# Reading a minibinder's interface with a DUF2007 protein

The starting design was a helical minibinder of 94 residues, set against a DUF2007 domain-containing protein from Bacteroidota. Every structure and binding effect described here was computed rather than measured.

Target sequence: MNGWTVVYSDGFPPAVELRRAVLEEHGIPAVVLNKRDSSYLFGFVELLVQEEDTLRAESLIADASLD

Starting binder: GEELAERILEAVRRGPEGQREATEAARRIVEKAAEEFGMSPAYKALLEMLDIEKVARMYEEAAKKGEIEDVVYYVRFVIESAHRLAESLRRARQ

Backbone model:
């Protein structure tokens, strides 16, 4: 099993969830981890992909007009 | 467009009823974009972020802490994201 690597992190969980959805659209499995209690708007959240998908995921995240 | 977005955001500031109206209006913006471009996972995520009861709970918690502007920011994020996704999809058609 290949390792997982962080490709995006943010203190605003909705930003991470949206990026996960973009990766899903392109067939890239992604996991959201280290989520703090989300009953409020802010926490620390990471988005991880499998190592072999790192460059493609980073490209899609950087190319997306979501920032 | 932008005038509609600003009216929506002002509604969030008017209280619980205004916040609900704002959430419903923001959902319609996302739904209309999804009707044009298809209900992608990204549009589904934006609609889930605008679940009526979820945003109402966020508003209630924010109001207790005097942090209503966080809910305004949240709704703005979703509206702007929907527009940016639509722009990206238009670009991809060409």
């Amino acid at each position: 099993m290949n390792g997982w690597t962080v490709v995006y992190s943010d203190g605003f969980p909705p930003a991470v969830e949206l990026r996960r959805a973009v990766l899903e659209e392109h067939g890239i499995p992604a996991v959201v981890l280290n989520k703090r209690d989300s009953s409020y708007l802010f926490g620390f959240v990471e988005l991880l992909v499998q190592e072999e998908d790192t460059l493609r995921a980073e490209s899609l995240i950087a190319d997306a007009s979501l920032d | 467009g932008e005038e509609l977005a600003e009216r929506i955001l002002e509604a969030v500031r008017r209280g619980p009823e205004g916040q609900r109206e704002a959430t419903e209006a923001a959902r319609r913006i996302v739904e209309k974009a999804a009707e044009e471009f298809g209900m992608s996972p990204a549009y589904k995520a934006l609609l889930e972020m605008l679940d009526i009861e979820k945003v109402a709970r966020m508003y209630e918690e924010a109001a207790k802490k005097g942090e209503i502007e966080d809910v305004v920011y949240y709704v703005r994020f979703v509206i702007e994201s929907a527009h940016r996704l639509a722009e990206s999809l238009r670009r991809a058609r060409q």

The binder's third helix lay along a target helix, with P41, L46 and M49 covering a stretch from target P14 to E25. From the fourth helix, M58 touched target L41. The fifth helix placed D70, Y73, Y74 and F77 against a nonpolar surface that included target F12, P14, L41 and F42, while R84 reached the end of the target chain.

Each trial mutated the best design so far, called the incumbent.

## Around target L18 and the chain's end

Trial 1 made L46V, shortening a binder leucine that rested on target L18. The predicted hold on the target became looser. The variant could not be placed with confidence, but a plausible explanation is that valine reaches less far and suits a helix less well.

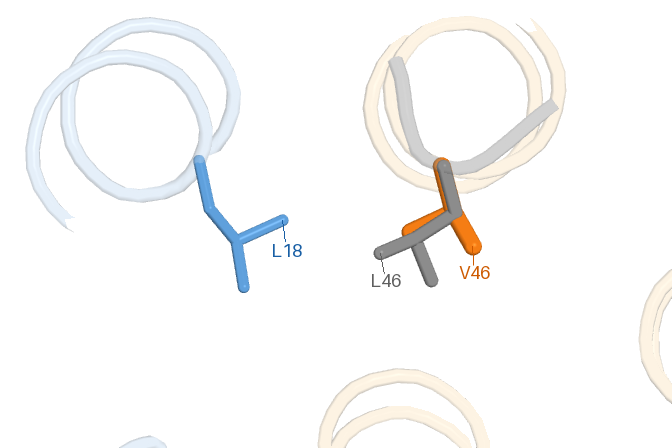
L46V near target L18, overlaid on the earlier pose, with the old side chain gray, the new one orange and target residues blue. The close-ups each come from a single predicted structure, whose polar contacts are dashed; the text follows the consensus of the predictions, so the two can differ.

Trial 2 tested F77I, removing a binder ring that lay against target F12, P14, A15 and L18. The computed verdict was destabilizing for binding. No reliable pose emerged; isoleucine probably could not cover the patch as a broad, flat ring did.

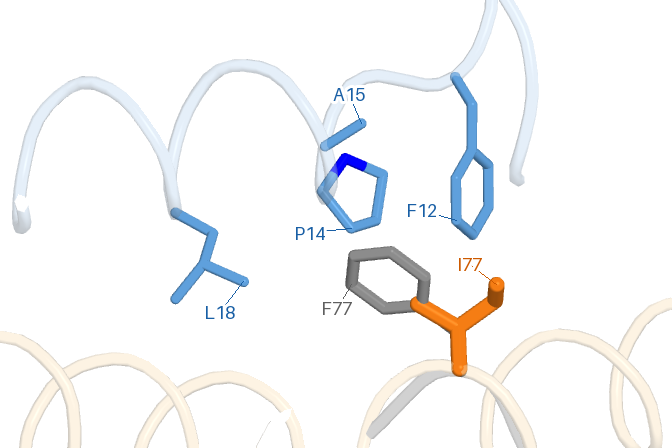
F77I overlaid on the earlier pose, with target F12, P14, A15 and L18.

In trial 3, R84Y replaced the binder arginine that hydrogen-bonded to the backbone of target D67. This left the modelled hold looser than the incumbent's. The binding position was uncertain, though a stiff ring may be a poor substitute for a flexible, positive side chain beside an acidic chain end.

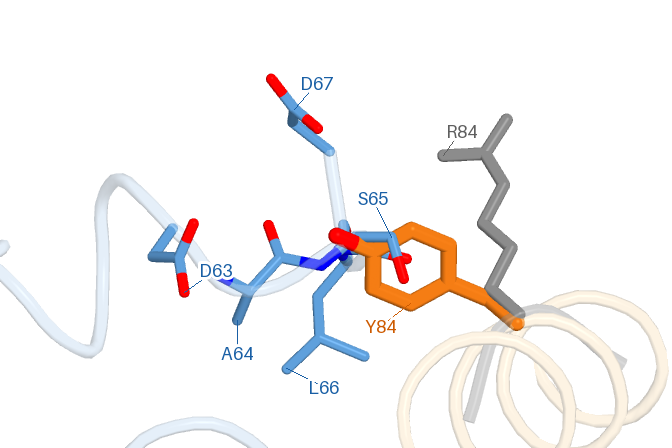
R84Y overlaid on the earlier pose, with target residues D63 through D67.

## Along the fifth helix

Trial 4 introduced D70L where the binder's aspartate touched target L41 and F42. Predicted binding improved, and the variant became the incumbent. Leucine met the same partners, so the gain likely came from exchanging a charge that prefers water for a side chain suited to oily neighbors.

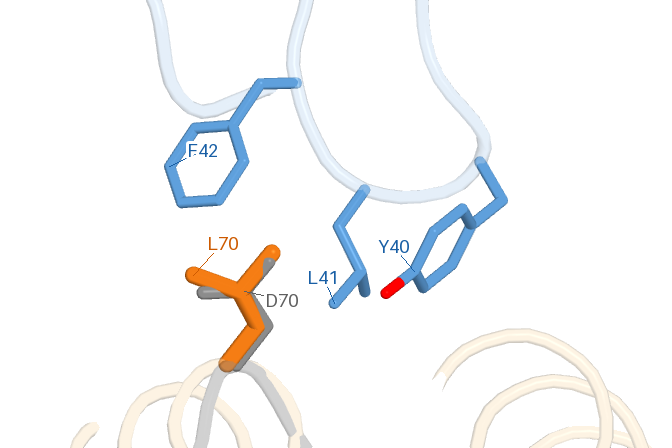
D70L beside target Y40, L41 and F42.

Trial 5 tried Y73Q at a binder tyrosine then touching target F12 and F42. Computed affinity moved downward. The variant had no dependable pose, so its contacts could not show whether lost ring packing or glutamine itself was responsible.

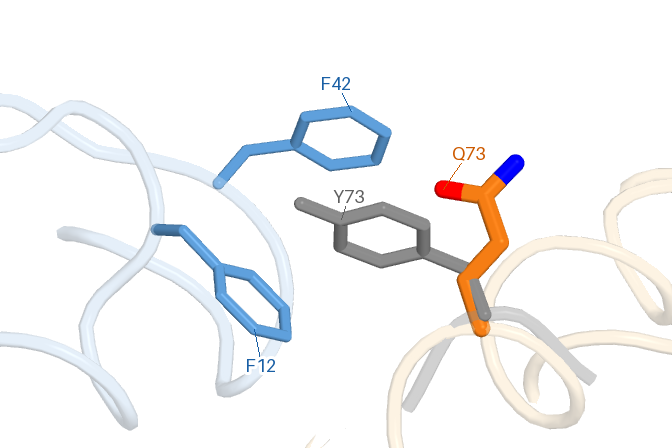
Y73Q beside target F12 and F42.

Trial 6 made L89K at a binder leucine with no consistent target contact. Predicted affinity rose sharply, and L89K joined D70L in the incumbent. The lysine formed a salt bridge with target E25, and binder S40 also settled against that glutamate. The charge pair may have helped fasten this edge of the interface.

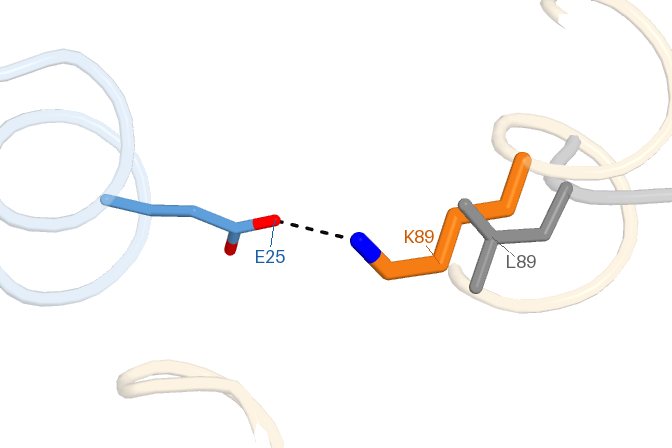
L89K beside target E25.

Trial 7 repeated F77I in the new incumbent, where the binder's ring touched target F12, P14 and A15. The modelled hold became much looser. Again there was no trustworthy pose, suggesting that adding K89 had not made the ring dispensable.

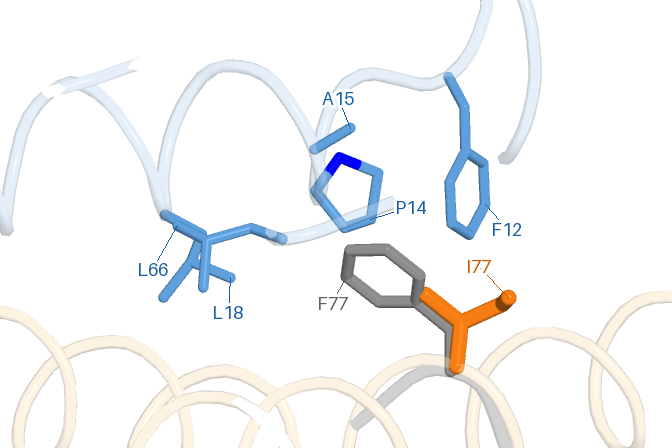
F77I overlaid on the earlier pose, with target F12, P14, A15, L18 and L66.

## The target's helix and tail

In trial 8, P41K replaced the binder proline lying against target A21, E24 and E25. It left the predicted hold looser. Lysine kept those contacts and added a backbone hydrogen bond to target E25. However, binder S40 lost its contact with E25, the K89 salt bridge disappeared, and binder R84 came away from target L66. Those losses probably outweighed the local gain.

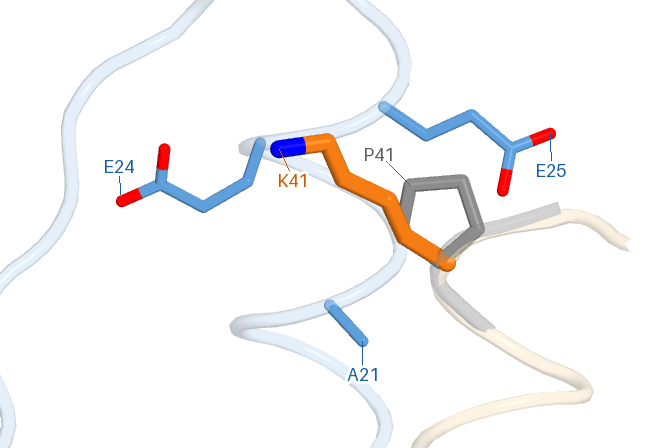
P41K beside target A21, E24 and E25.

Trial 9 introduced R84P. The binder arginine had been touching target L66 and D67 and hydrogen-bonding to the latter's backbone. Computed binding weakened greatly. Proline retained only the L66 contact, while binder M58 gained one with target Y40. Proline cannot donate a hydrogen bond and tends to disrupt helices, and either could explain the drop.

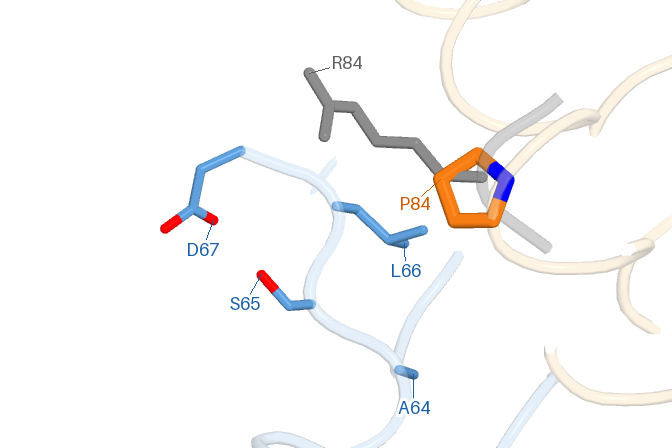
R84P beside target A64, S65, L66 and D67.

Trial 10 made M49L at a binder methionine spanning target P14, E17 and L18. Expected affinity moved downward. Leucine reached only P14, which suggests that methionine's length and flexibility mattered as well as its nonpolar character.

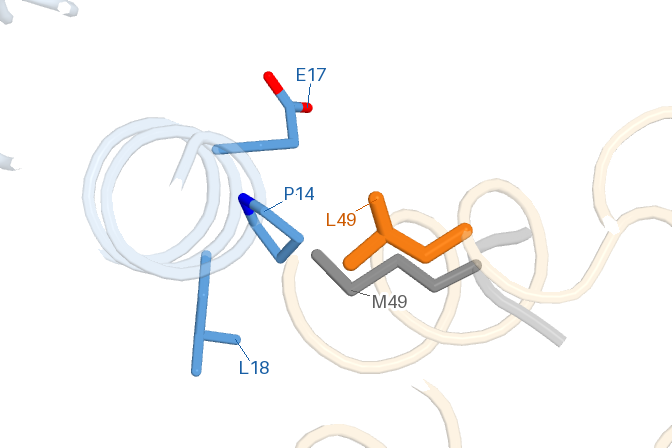
M49L beside target P14, E17 and L18.

## The rings facing target F12

Trial 11 tested Y73E, with the binder tyrosine now contacting only target F12. Predicted affinity stayed about where it was, and the incumbent was kept. Glutamate made no lasting target contact, while binder M58 picked up target Y40. The ring thus seemed dispensable in this background. The contacts do not explain why glutamine had fared worse, and the two were tested in different incumbents.

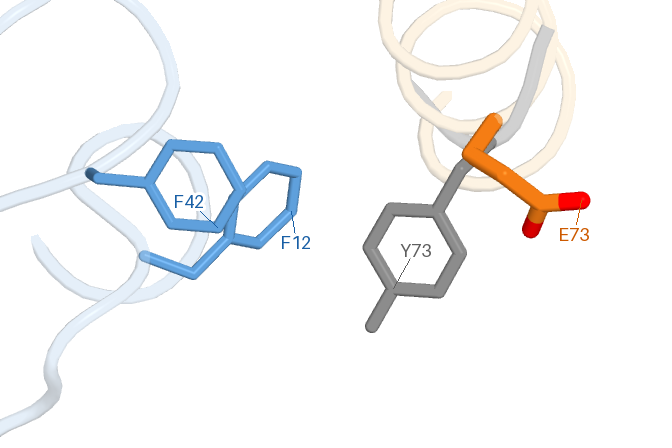
Y73E beside target F12 and F42.

In trial 12, F77Y added a hydroxyl to the binder ring resting on target F12, P14 and A15. The computed hold loosened. Tyrosine kept all those partners, and binder M58 again gained target Y40, so the contacts offer no clear cause. One possibility is the cost of drawing a polar group into nonpolar surroundings.

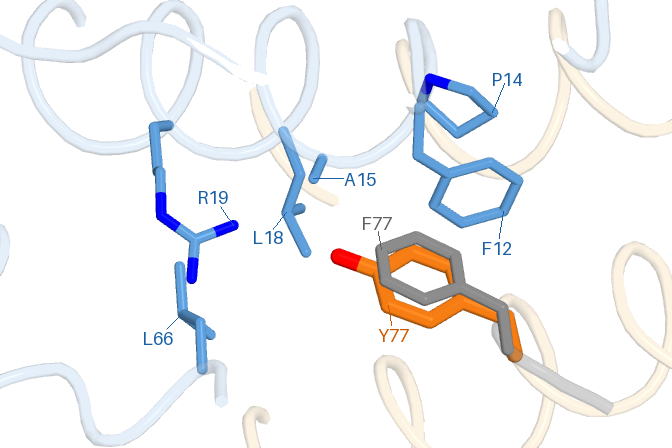
F77Y among target F12, P14, A15, L18, R19 and L66.

## Near target L18, E25 and L66

Trial 13 made S81T at a binder serine that only grazed target L18 and L66. The added methyl group left the predicted hold far looser. No convincing pose was found; the space may have been too narrow for a larger side chain.

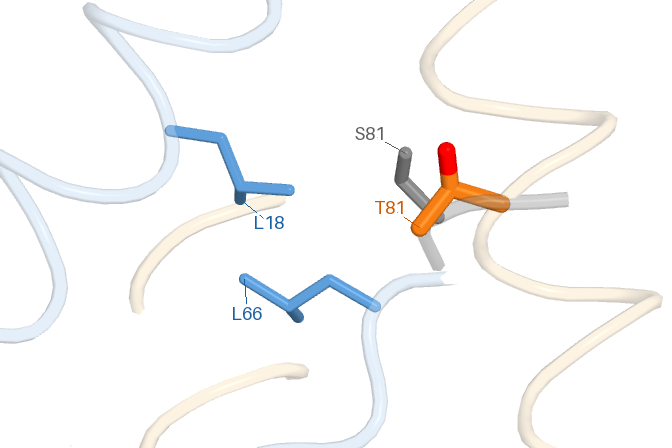
S81T overlaid on the earlier pose, with target L18 and L66.

Trial 14 introduced P41H at the binder proline contacting target A21, E24 and E25. Modelled binding weakened. Like lysine, histidine kept those partners and made a backbone hydrogen bond to E25, while binder S40 and K89 lost their contacts with it. Compact proline, near the start of the third helix, may have preserved the geometry those residues needed.

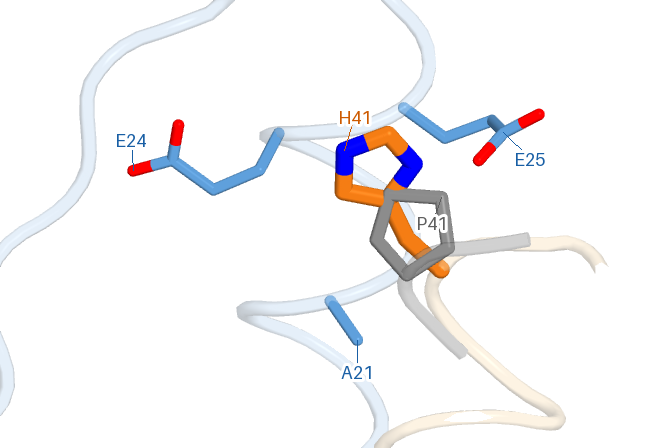
P41H beside target A21, E24 and E25.

Trial 15 tried S81R, placing a long, charged side chain where the binder's serine brushed target L18 and L66. Predicted affinity moved steeply downward. This variant also lacked a reliable pose. Together with the threonine result, it pointed to crowding as the likely problem.

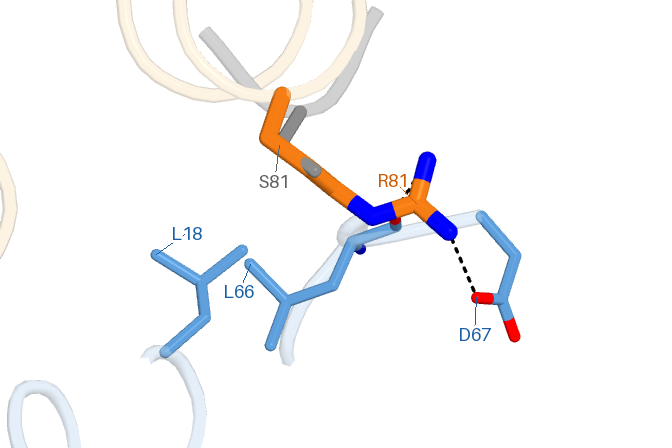
S81R overlaid on the earlier pose, with target L18, L66 and D67.

Trial 16 made R84K at the binder arginine that touched target L66 and D67 and hydrogen-bonded to the D67 backbone. Computed affinity rose, and the variant became the incumbent. Lysine stayed against L66 and hydrogen-bonded to the backbones of both residues. Its smaller charged tip probably fitted the end of the target chain better.

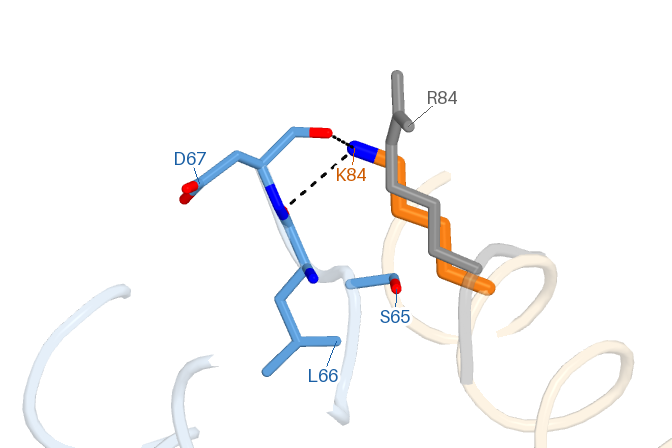
R84K beside target S65, L66 and D67.

## The interface as a whole

The best design of the series carried D70L, L89K and R84K, and its predicted binding was far better than the start's, with a confidently modelled interface.

Final binder: GEELAERILEAVRRGPEGQREATEAARRIVEKAAEEFGMSPAYKALLEMLDIEKVARMYEEAAKKGEIELVVYYVRFVIESAHKLAESKRRARQ

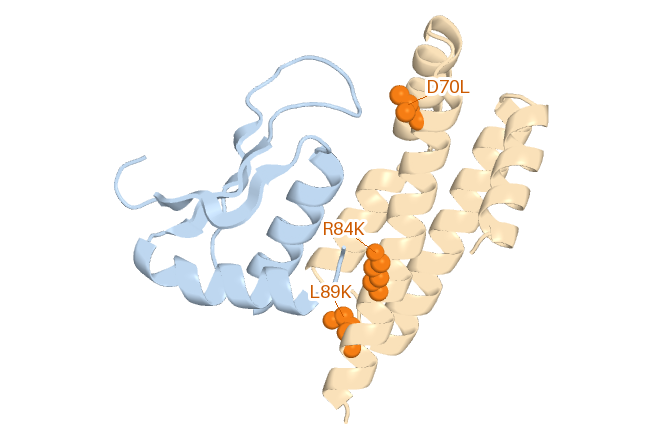
The final complex, with the target pale blue, the binder pale orange and the side chains changed by D70L, R84K and L89K as orange spheres.

The predictions favored a binder that covered the target's nonpolar surface with well-fitted side chains: phenylalanine at binder position 77 over target F12, P14 and A15, leucine at 46 on target L18, and methionine at 49 reaching from target P14 to L18. Binder M58, Y74 and L85 also made contacts but were never varied. Leucine was preferred to aspartate at binder position 70, although it was not among the final contacts, while Y73 touched the target yet tolerated glutamate.

Around that surface, the predictions favored positive charge in particular places: lysine at binder position 89 for target E25, and lysine at 84 for the backbone of target L66 and D67. They also favored keeping proline at binder position 41 and a small serine at 81. The binder changes they disfavored were shorter side chains at 46 and 49, isoleucine or tyrosine at 77, glutamine at 73, added bulk at 81, tyrosine or proline at 84, and replacements at 41 that gained a local hydrogen bond at the expense of the nearby salt bridge.